The target is 2-amino-4-hydroxy-6-hydroxymethyldihydropteridine diphosphokinase from Actinomycetota.

Target sequence: MARTYLALGSNLGNRIEYLRQAVCSIPGQVRCSRVYETEPIQAPEGSGPFLNAVVGFDYAADKRALLDLVHELELQAKRERNQINGPRTLDVDVIYVEGMFSIDPLMTVPHPRCAERAFVIAPLFELDPELAGQLNRKMAEEIGLALNQQLSCPYPGVWIYSESIC

Starting minibinder sequence: GREALVEKFEELLEEFSEEEAAEQLYKYRFQTEEEDSEEAKAYRKSMTLALRLGIDPEAIVDDLLSQ

Predicted structure:
């Protein structure tokens, strides 16, 4: 078993419900950040704002098992809408798995792009401020100061949307 | 093979920062002196993060060899 963090994102349909359903489908004890709303960054024309959260749980330290979990979470969101072949309604990225390194394009961990995204670092900071700092010290310090001041926009383009979905 | 690459990586880590050692290991493994592609930048960043997080250099090498 290894400490695992996933970044969850949705910008289509009932965004909050997709996040809640994903959390309910993760086995075991799950810790959830608050939900953030973010402007799409370098997204195709017509992309709407994302809801983002980070979840933490213990899981098998096995790449295949994690890929199967991620795939099932994303597929479940489509089945819940009767849109199995429809557009993507939930994005799931593996941020970190304790003791794991992988440069597989299907699952790169530690995730290099997540470490540069405030909409990942802010919710991650709520669950694991030390890890957030190790992934991005400068951003985590700025976010931490803003969260300690209870600011609703802890980083440019990233706003607190709602309380934790756990 | 594996032992030589592990020894190379440990040698680089003695002389260079984590980021520089990761860059040199990538260039050595893939036999390139070209400027970094987006793919290479992502690998270098992930390796640098892994080292900061205490991932064993052998585990990094093992994954590189599986590619």
């Amino acid at each position: 078993m290894a400490r695992t963090y996933l970044a969850l994102g949705s910008n289509l349909g009932n965004r909050i419900e997709y996040l809640r359903q994903a959390v309910c489908s993760i086995p075991g004890q799950v810790r959830c950040s608050r939900v953030y709303e973010t402007e799409p960054i370098q997204a195709p024309e017509g992309s709407g704002p994302f809801l983002n959260a980070v979840v933490g749980f213990d899981y098998a330290a096995d790449k295949r098992a994690l890929l199967d979990l991620v795939h099932e979470l994303e597929l479940q969101a489509k089945r819940e809408r009767n849109q199995i072949n429809g557009p993507r309604t939930l994005d799931v990225d593996v941020i970190y798995v304790e003791g794991m390194f992988s440069i597989d394009p299907l699952m790169t961990v530690p995730h290099p792009r997540c470490a540069e995204r405030a909409f990942v670092i802010a919710p991650l900071f709520e669950l694991d401020p030390e890890l957030a700092g190790q992934l991005n010290r400068k951003m985590a310090e700025e976010i931490g100061l803003a969260l300690n001041q209870q600011l609703s926009c802890p980083y440019p383009g990233v706003w607190i949307y709602s309380e934790s979905i756990c | 093979g594996r032992e030589a690459l592990v020894e190379k990586f440990e040698e680089l880590l003695e002389e260079f920062s984590e980021e520089e050692a990761a860059e040199q290991l990538y260039k050595y493994r893939f036999q390139t002196e070209e400027e970094d592609s987006e793919e290479a930048k992502a690998y270098r960043k992930s390796m640098t993060l892994a080292l900061r997080l205490g991932i064993d250099p052998e585990a990094i090498v093992d994954d590189l060899l599986s590619q």

All structures and changes in binding described here are predictions, not measurements.

## Variant 1: I60F

In helix 4 of the binder, I60 rests against target F101. The swap I60F gives a poorer predicted binder, so the starting sequence remains the working design. The variant cannot be placed reliably on the target. Aromatic rings often pair well, but this spot may lack room for one.

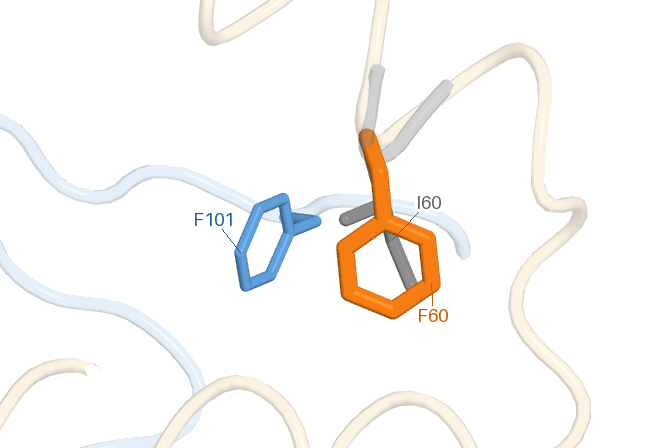
I60F beside target F101, with the old side chain gray, the new one orange and the target blue, as in all close-ups. Only one of the repeated predictions is pictured each time, with dashes for its possible hydrogen bonds; the description keeps to bonds found in a majority of the models.

## Variant 2: S46M and D63F

Binder S46, in helix 3, hydrogen-bonds to the backbone of target P110. Binder D63, in helix 4, touches target F101 and S102 and hydrogen-bonds to the I103 backbone. With S46M and D63F together, the modelled interaction gets much weaker, and both are dropped. No dependable binding arrangement emerges. Replacing polar anchors with hydrophobic bulk is a likely cause, though neither swap can be blamed individually.

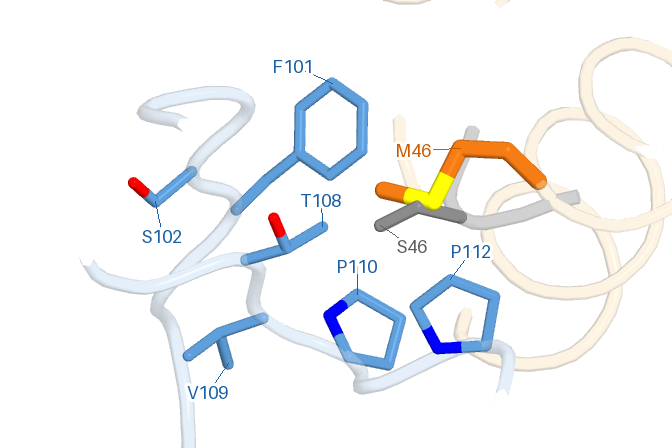
S46M among target F101, S102, T108, V109, P110 and P112.

## Variant 3: L53M

The binder's L53, in helix 3, contacts target Y96, P110 and Q134. L53M comes out behind in the prediction, and leucine stays. Methionine keeps those partners and also reaches target L131 and L135, so the wider contact may not repay the cost of fitting in a longer, flexible chain.

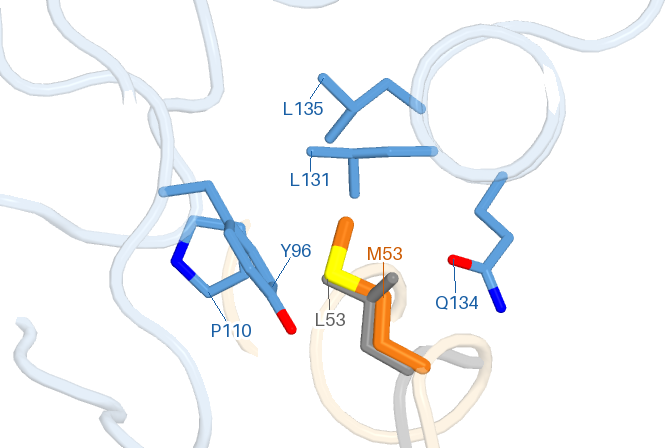
L53M among target Y96, P110, L131, Q134 and L135.

## Variant 4: Q67Y

Q67Y changes the binder's C-terminal residue, which lies against target I103. Predicted binding is about the same, and glutamine is retained. Tyrosine touches target I103 and P105, while binder K45 gains a salt bridge to target E116. These added contacts bring no clear benefit.

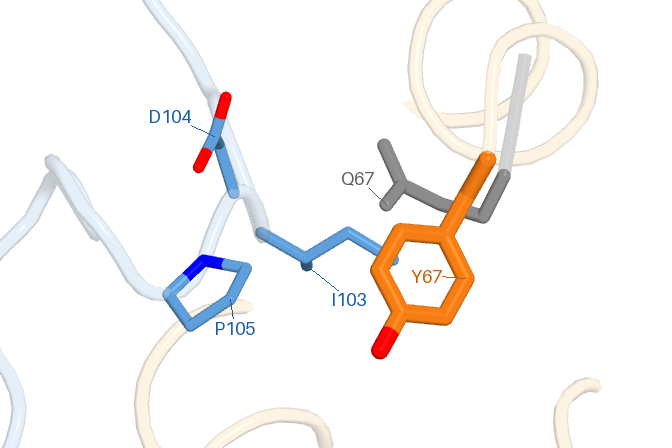
Q67Y near target I103, D104 and P105.

## Variant 5: E35V and A59I

Binder E35 sits in a loop with no consistent target contact, and A59, in helix 4, grazes target F101. Combining E35V with A59I is computed to be favorable, and both enter the working design. V35 still has no regular partner, while I59 brushes target G99 and F101. Extra hydrophobic surface beside this target loop might help, but the swaps' effects cannot be separated.

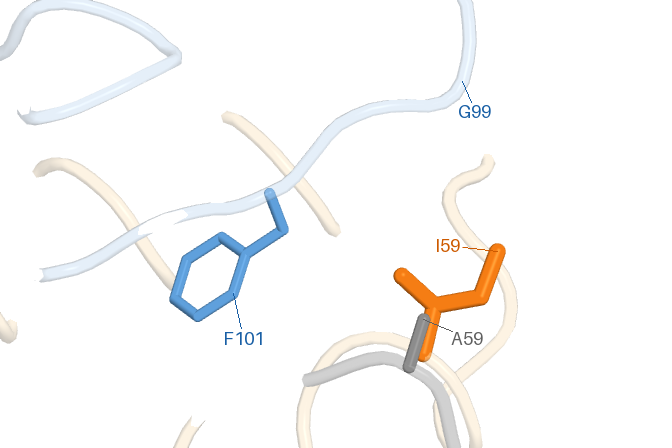
A59I beside target G99 and F101.

## Variant 6: K45R

In helix 3, binder K45 leans on target P112. K45R is expected to make a weaker binder and is set aside. Arginine keeps that contact, and binder L49 picks up target A115. However, the arginine also lies near target R113, so repulsion between positive charges may be responsible.

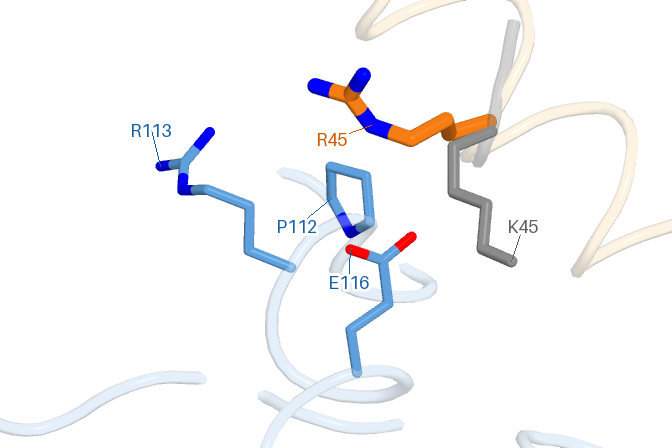
K45R near target P112, R113 and E116.

## Variant 7: I59T

The binder's I59 lightly touches target G99 and F101. I59T leaves the modelled interaction essentially unchanged, and isoleucine stays. The smaller, more polar threonine makes the same glancing contacts, suggesting that a large hydrophobic group is not essential here.

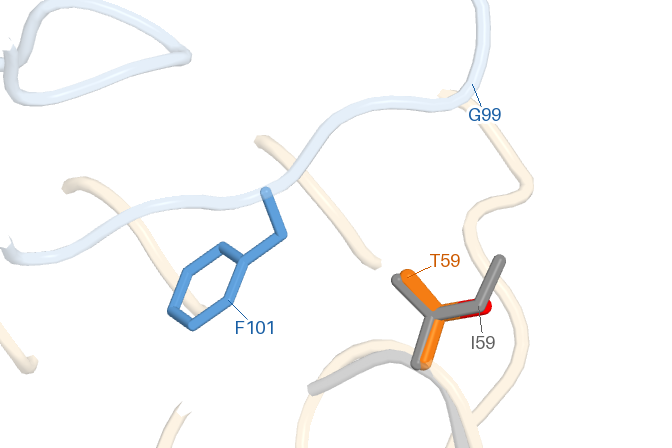
I59T beside target G99 and F101.

## Variant 8: L64I and Q67R

In the working design, L64 of helix 4 only skims target I103, while binder Q67 rests against it. The variant with L64I and Q67R comes out level in the prediction, and neither swap is kept. I64 sits more closely on target I103, and R67 spans I103 and P105. This end of the binder seems tolerant of change.

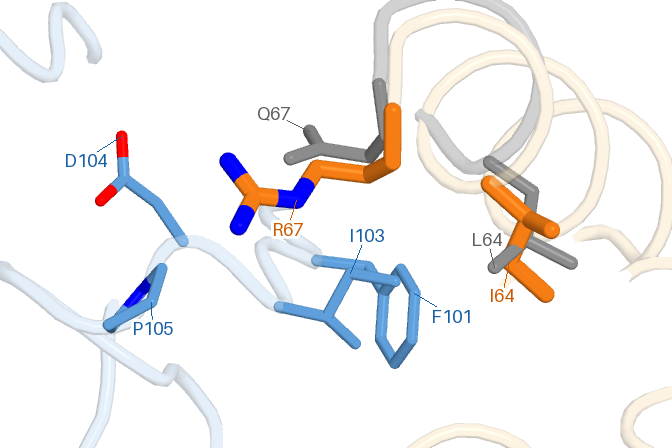
L64I and Q67R near target F101, I103, D104 and P105.

## Variant 9: S46A

S46A removes the hydroxyl from the binder serine that hydrogen-bonds to the backbone of target P110. The swap is computed to be unfavorable, so serine remains. Alanine makes only faint contact with target F101, T108, P110 and P112. Since it adds no bulk, the lost hydrogen bond is the likely explanation.

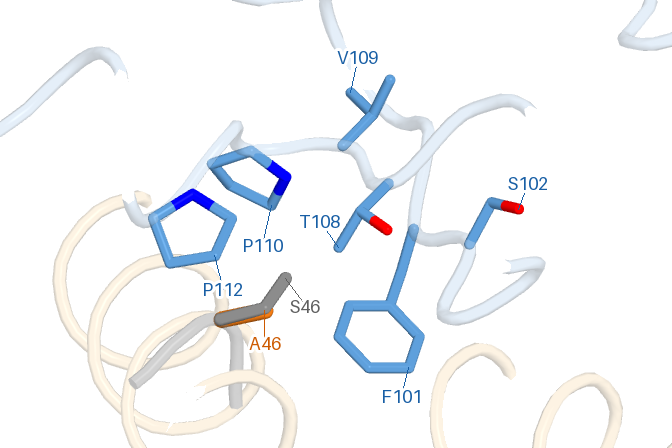
S46A among target F101, S102, T108, V109, P110 and P112.

## Variant 10: I60M

I60M replaces the binder's branched side chain on target F101 with an unbranched one. The variant is a far poorer predicted binder and is discarded. Its position on the target is uncertain. With phenylalanine also disfavored, the site appears to need isoleucine's compact shape as well as its hydrophobicity.

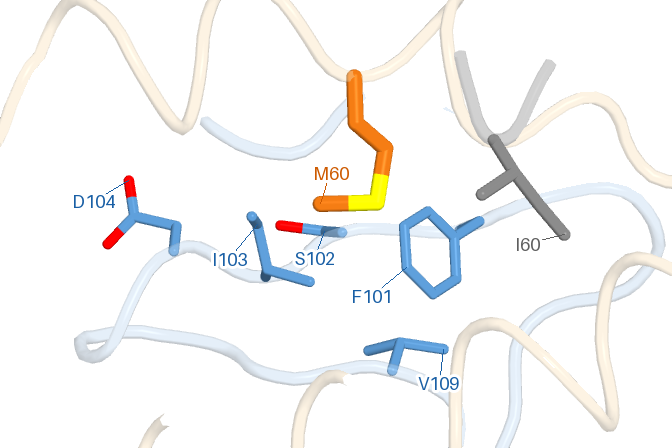
I60M, overlaid on the working design's pose, with target F101, S102, I103, D104 and V109.

## Variant 11: A50I

Binder A50, in helix 3, nestles against target F101 and P110. A50I comes out far behind in the prediction, and alanine is kept. There is no trustworthy model of the complex, but a branched side chain probably cannot fit where the helix approaches the target so closely.

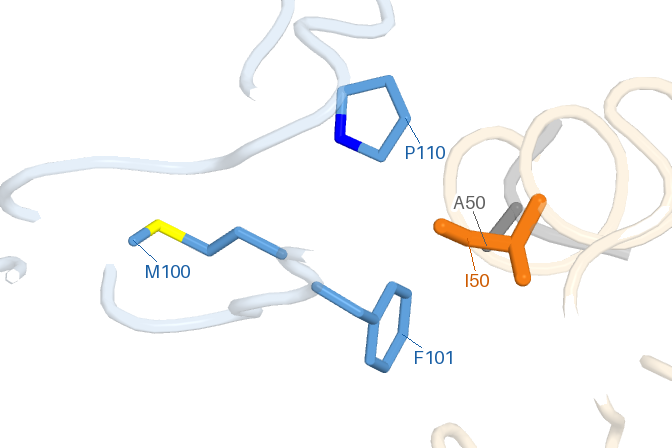
A50I beside target M100, F101 and P110.

## Variant 12: L53A

L53A shortens the binder side chain that meets target Y96, P110 and Q134. The modelled interaction gets stronger, and the swap joins the working design. Alanine touches only Y96, but binder L49 gains contact with target A115, and binder I59 settles onto target G99. Removing bulk may let the surrounding surface seat better.

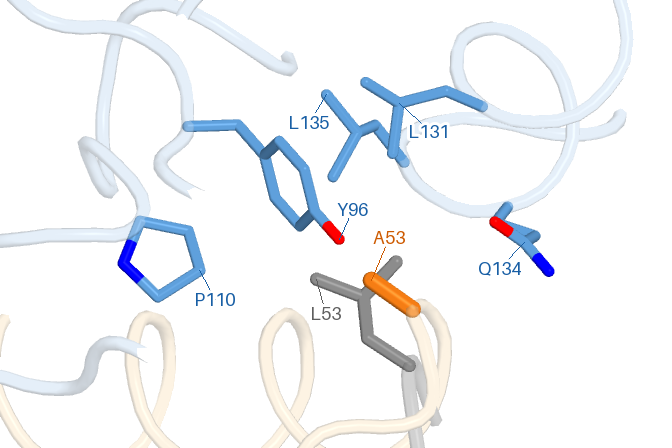
L53A among target Y96, P110, L131, Q134 and L135.

## Variant 13: A53M

Binder A53 now touches target Y96. With A53M, the variant is expected to be a much weaker binder, so alanine stays. Methionine reaches target Y96, P110, L131, Q134 and L135, while binder I59 loses its hold on target G99. The predicted order is alanine, then leucine, then methionine, as if longer side chains here prop the surfaces apart.

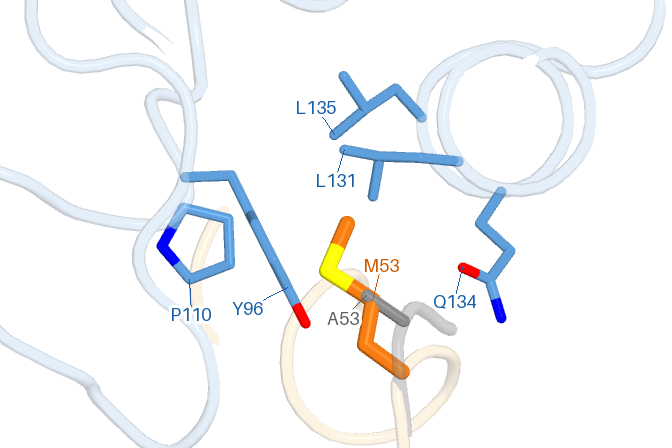
A53M among target Y96, P110, L131, Q134 and L135.

## Variant 14: Y43N

In helix 3 of the working design, Y43 lies against target I103 and hydrogen-bonds to its backbone. Y43N gives a far better predicted binder and is carried forward. Asparagine still touches I103, without the hydrogen bond. The contacts do not explain this gain, though removing the large ring might relieve crowding.

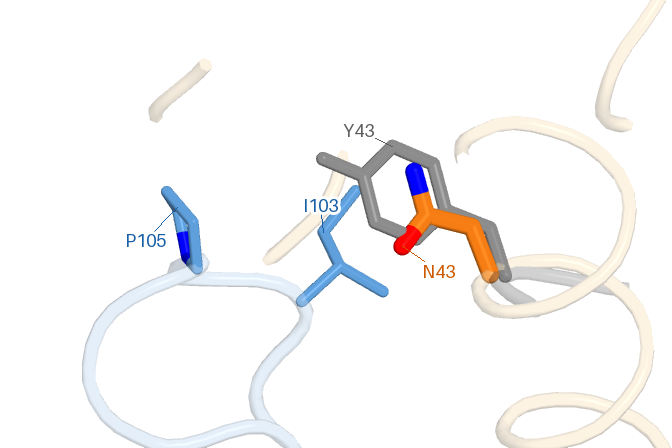
Y43N near target I103 and P105.

## Variant 15: K45R revisited

Binder K45 now both touches target P112 and forms a salt bridge with target E116. In this setting K45R is computed to be about neutral, and lysine is retained. Arginine preserves both interactions, although binder S46 loses a hydrogen bond to the backbone of target V109. The close approach to target R113 seen in variant 6 does not appear, which may explain why the same swap fares differently.

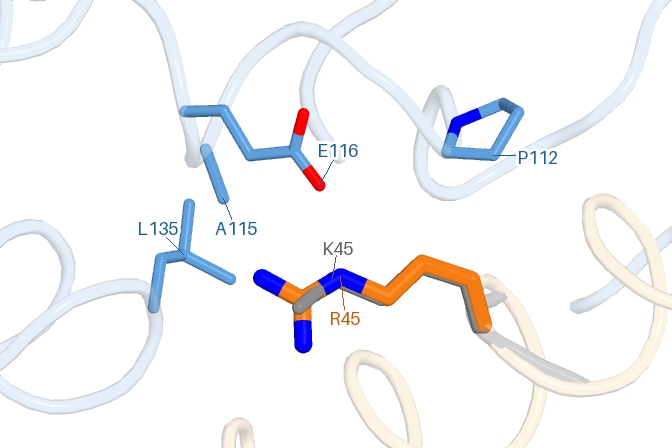
K45R near target P112, A115, E116 and L135.

## Variant 16: R52A

From helix 3, binder R52 just reaches target Q134 and L135. R52A makes little difference to predicted binding and is not adopted. Alanine keeps only a light touch on Q134, suggesting that the long, charged side chain contributes little to the interface.

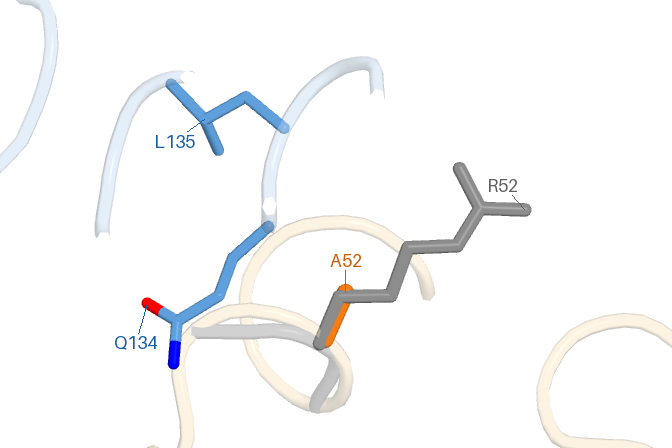
R52A beside target Q134 and L135.

## What the target wants from a binder

The best design overall carries E35V, Y43N, L53A and A59I. Its interface is modelled with confidence, and it is a far better predicted binder than the starting design.

Final sequence: GREALVEKFEELLEEFSEEEAAEQLYKYRFQTEEVDSEEAKANRKSMTLALRAGIDPEIIVDDLLSQ

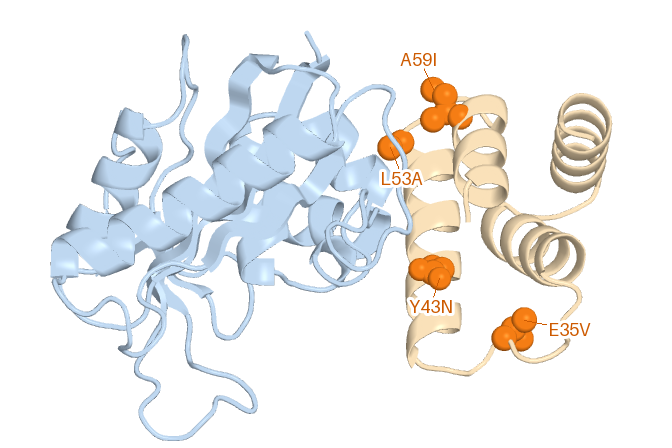
The final complex, with the target pale blue, the binder pale orange and side chains that differ from the start as orange spheres.

The predictions favor a close fit of binder helices 3 and 4 against the target's loop residues G99 to I103 and V109 to P112. Binder M47, A50 and I60 form a hydrophobic patch around target F101, while binder L49 covers target P110, P112, A115 and L135.

Polar side chains complement this patch. Binder S46 hydrogen-bonds to the target backbone at V109 and P110, and binder D63 does so at I103. Salt bridges join binder D63 to target K63 and binder K45 to target E116. The roles of M47, L49 and D63 are read from the modelled structure, since none is swapped alone.

On the binder, the clearest computed preferences are alanine at 50 and 53, isoleucine at 60, a hydrogen-bonding serine at 46, and asparagine over tyrosine at 43. Lysine is the safer choice at 45, while positions 52, 59, 64 and 67 tolerate some variation. The predictions argue against adding bulk at 50 or 53, reshaping the side chain at 60, removing the hydroxyl at 46, or bringing positive charge near target R113. Overall, they favor compact side chains that fit over long ones that merely touch more of the target.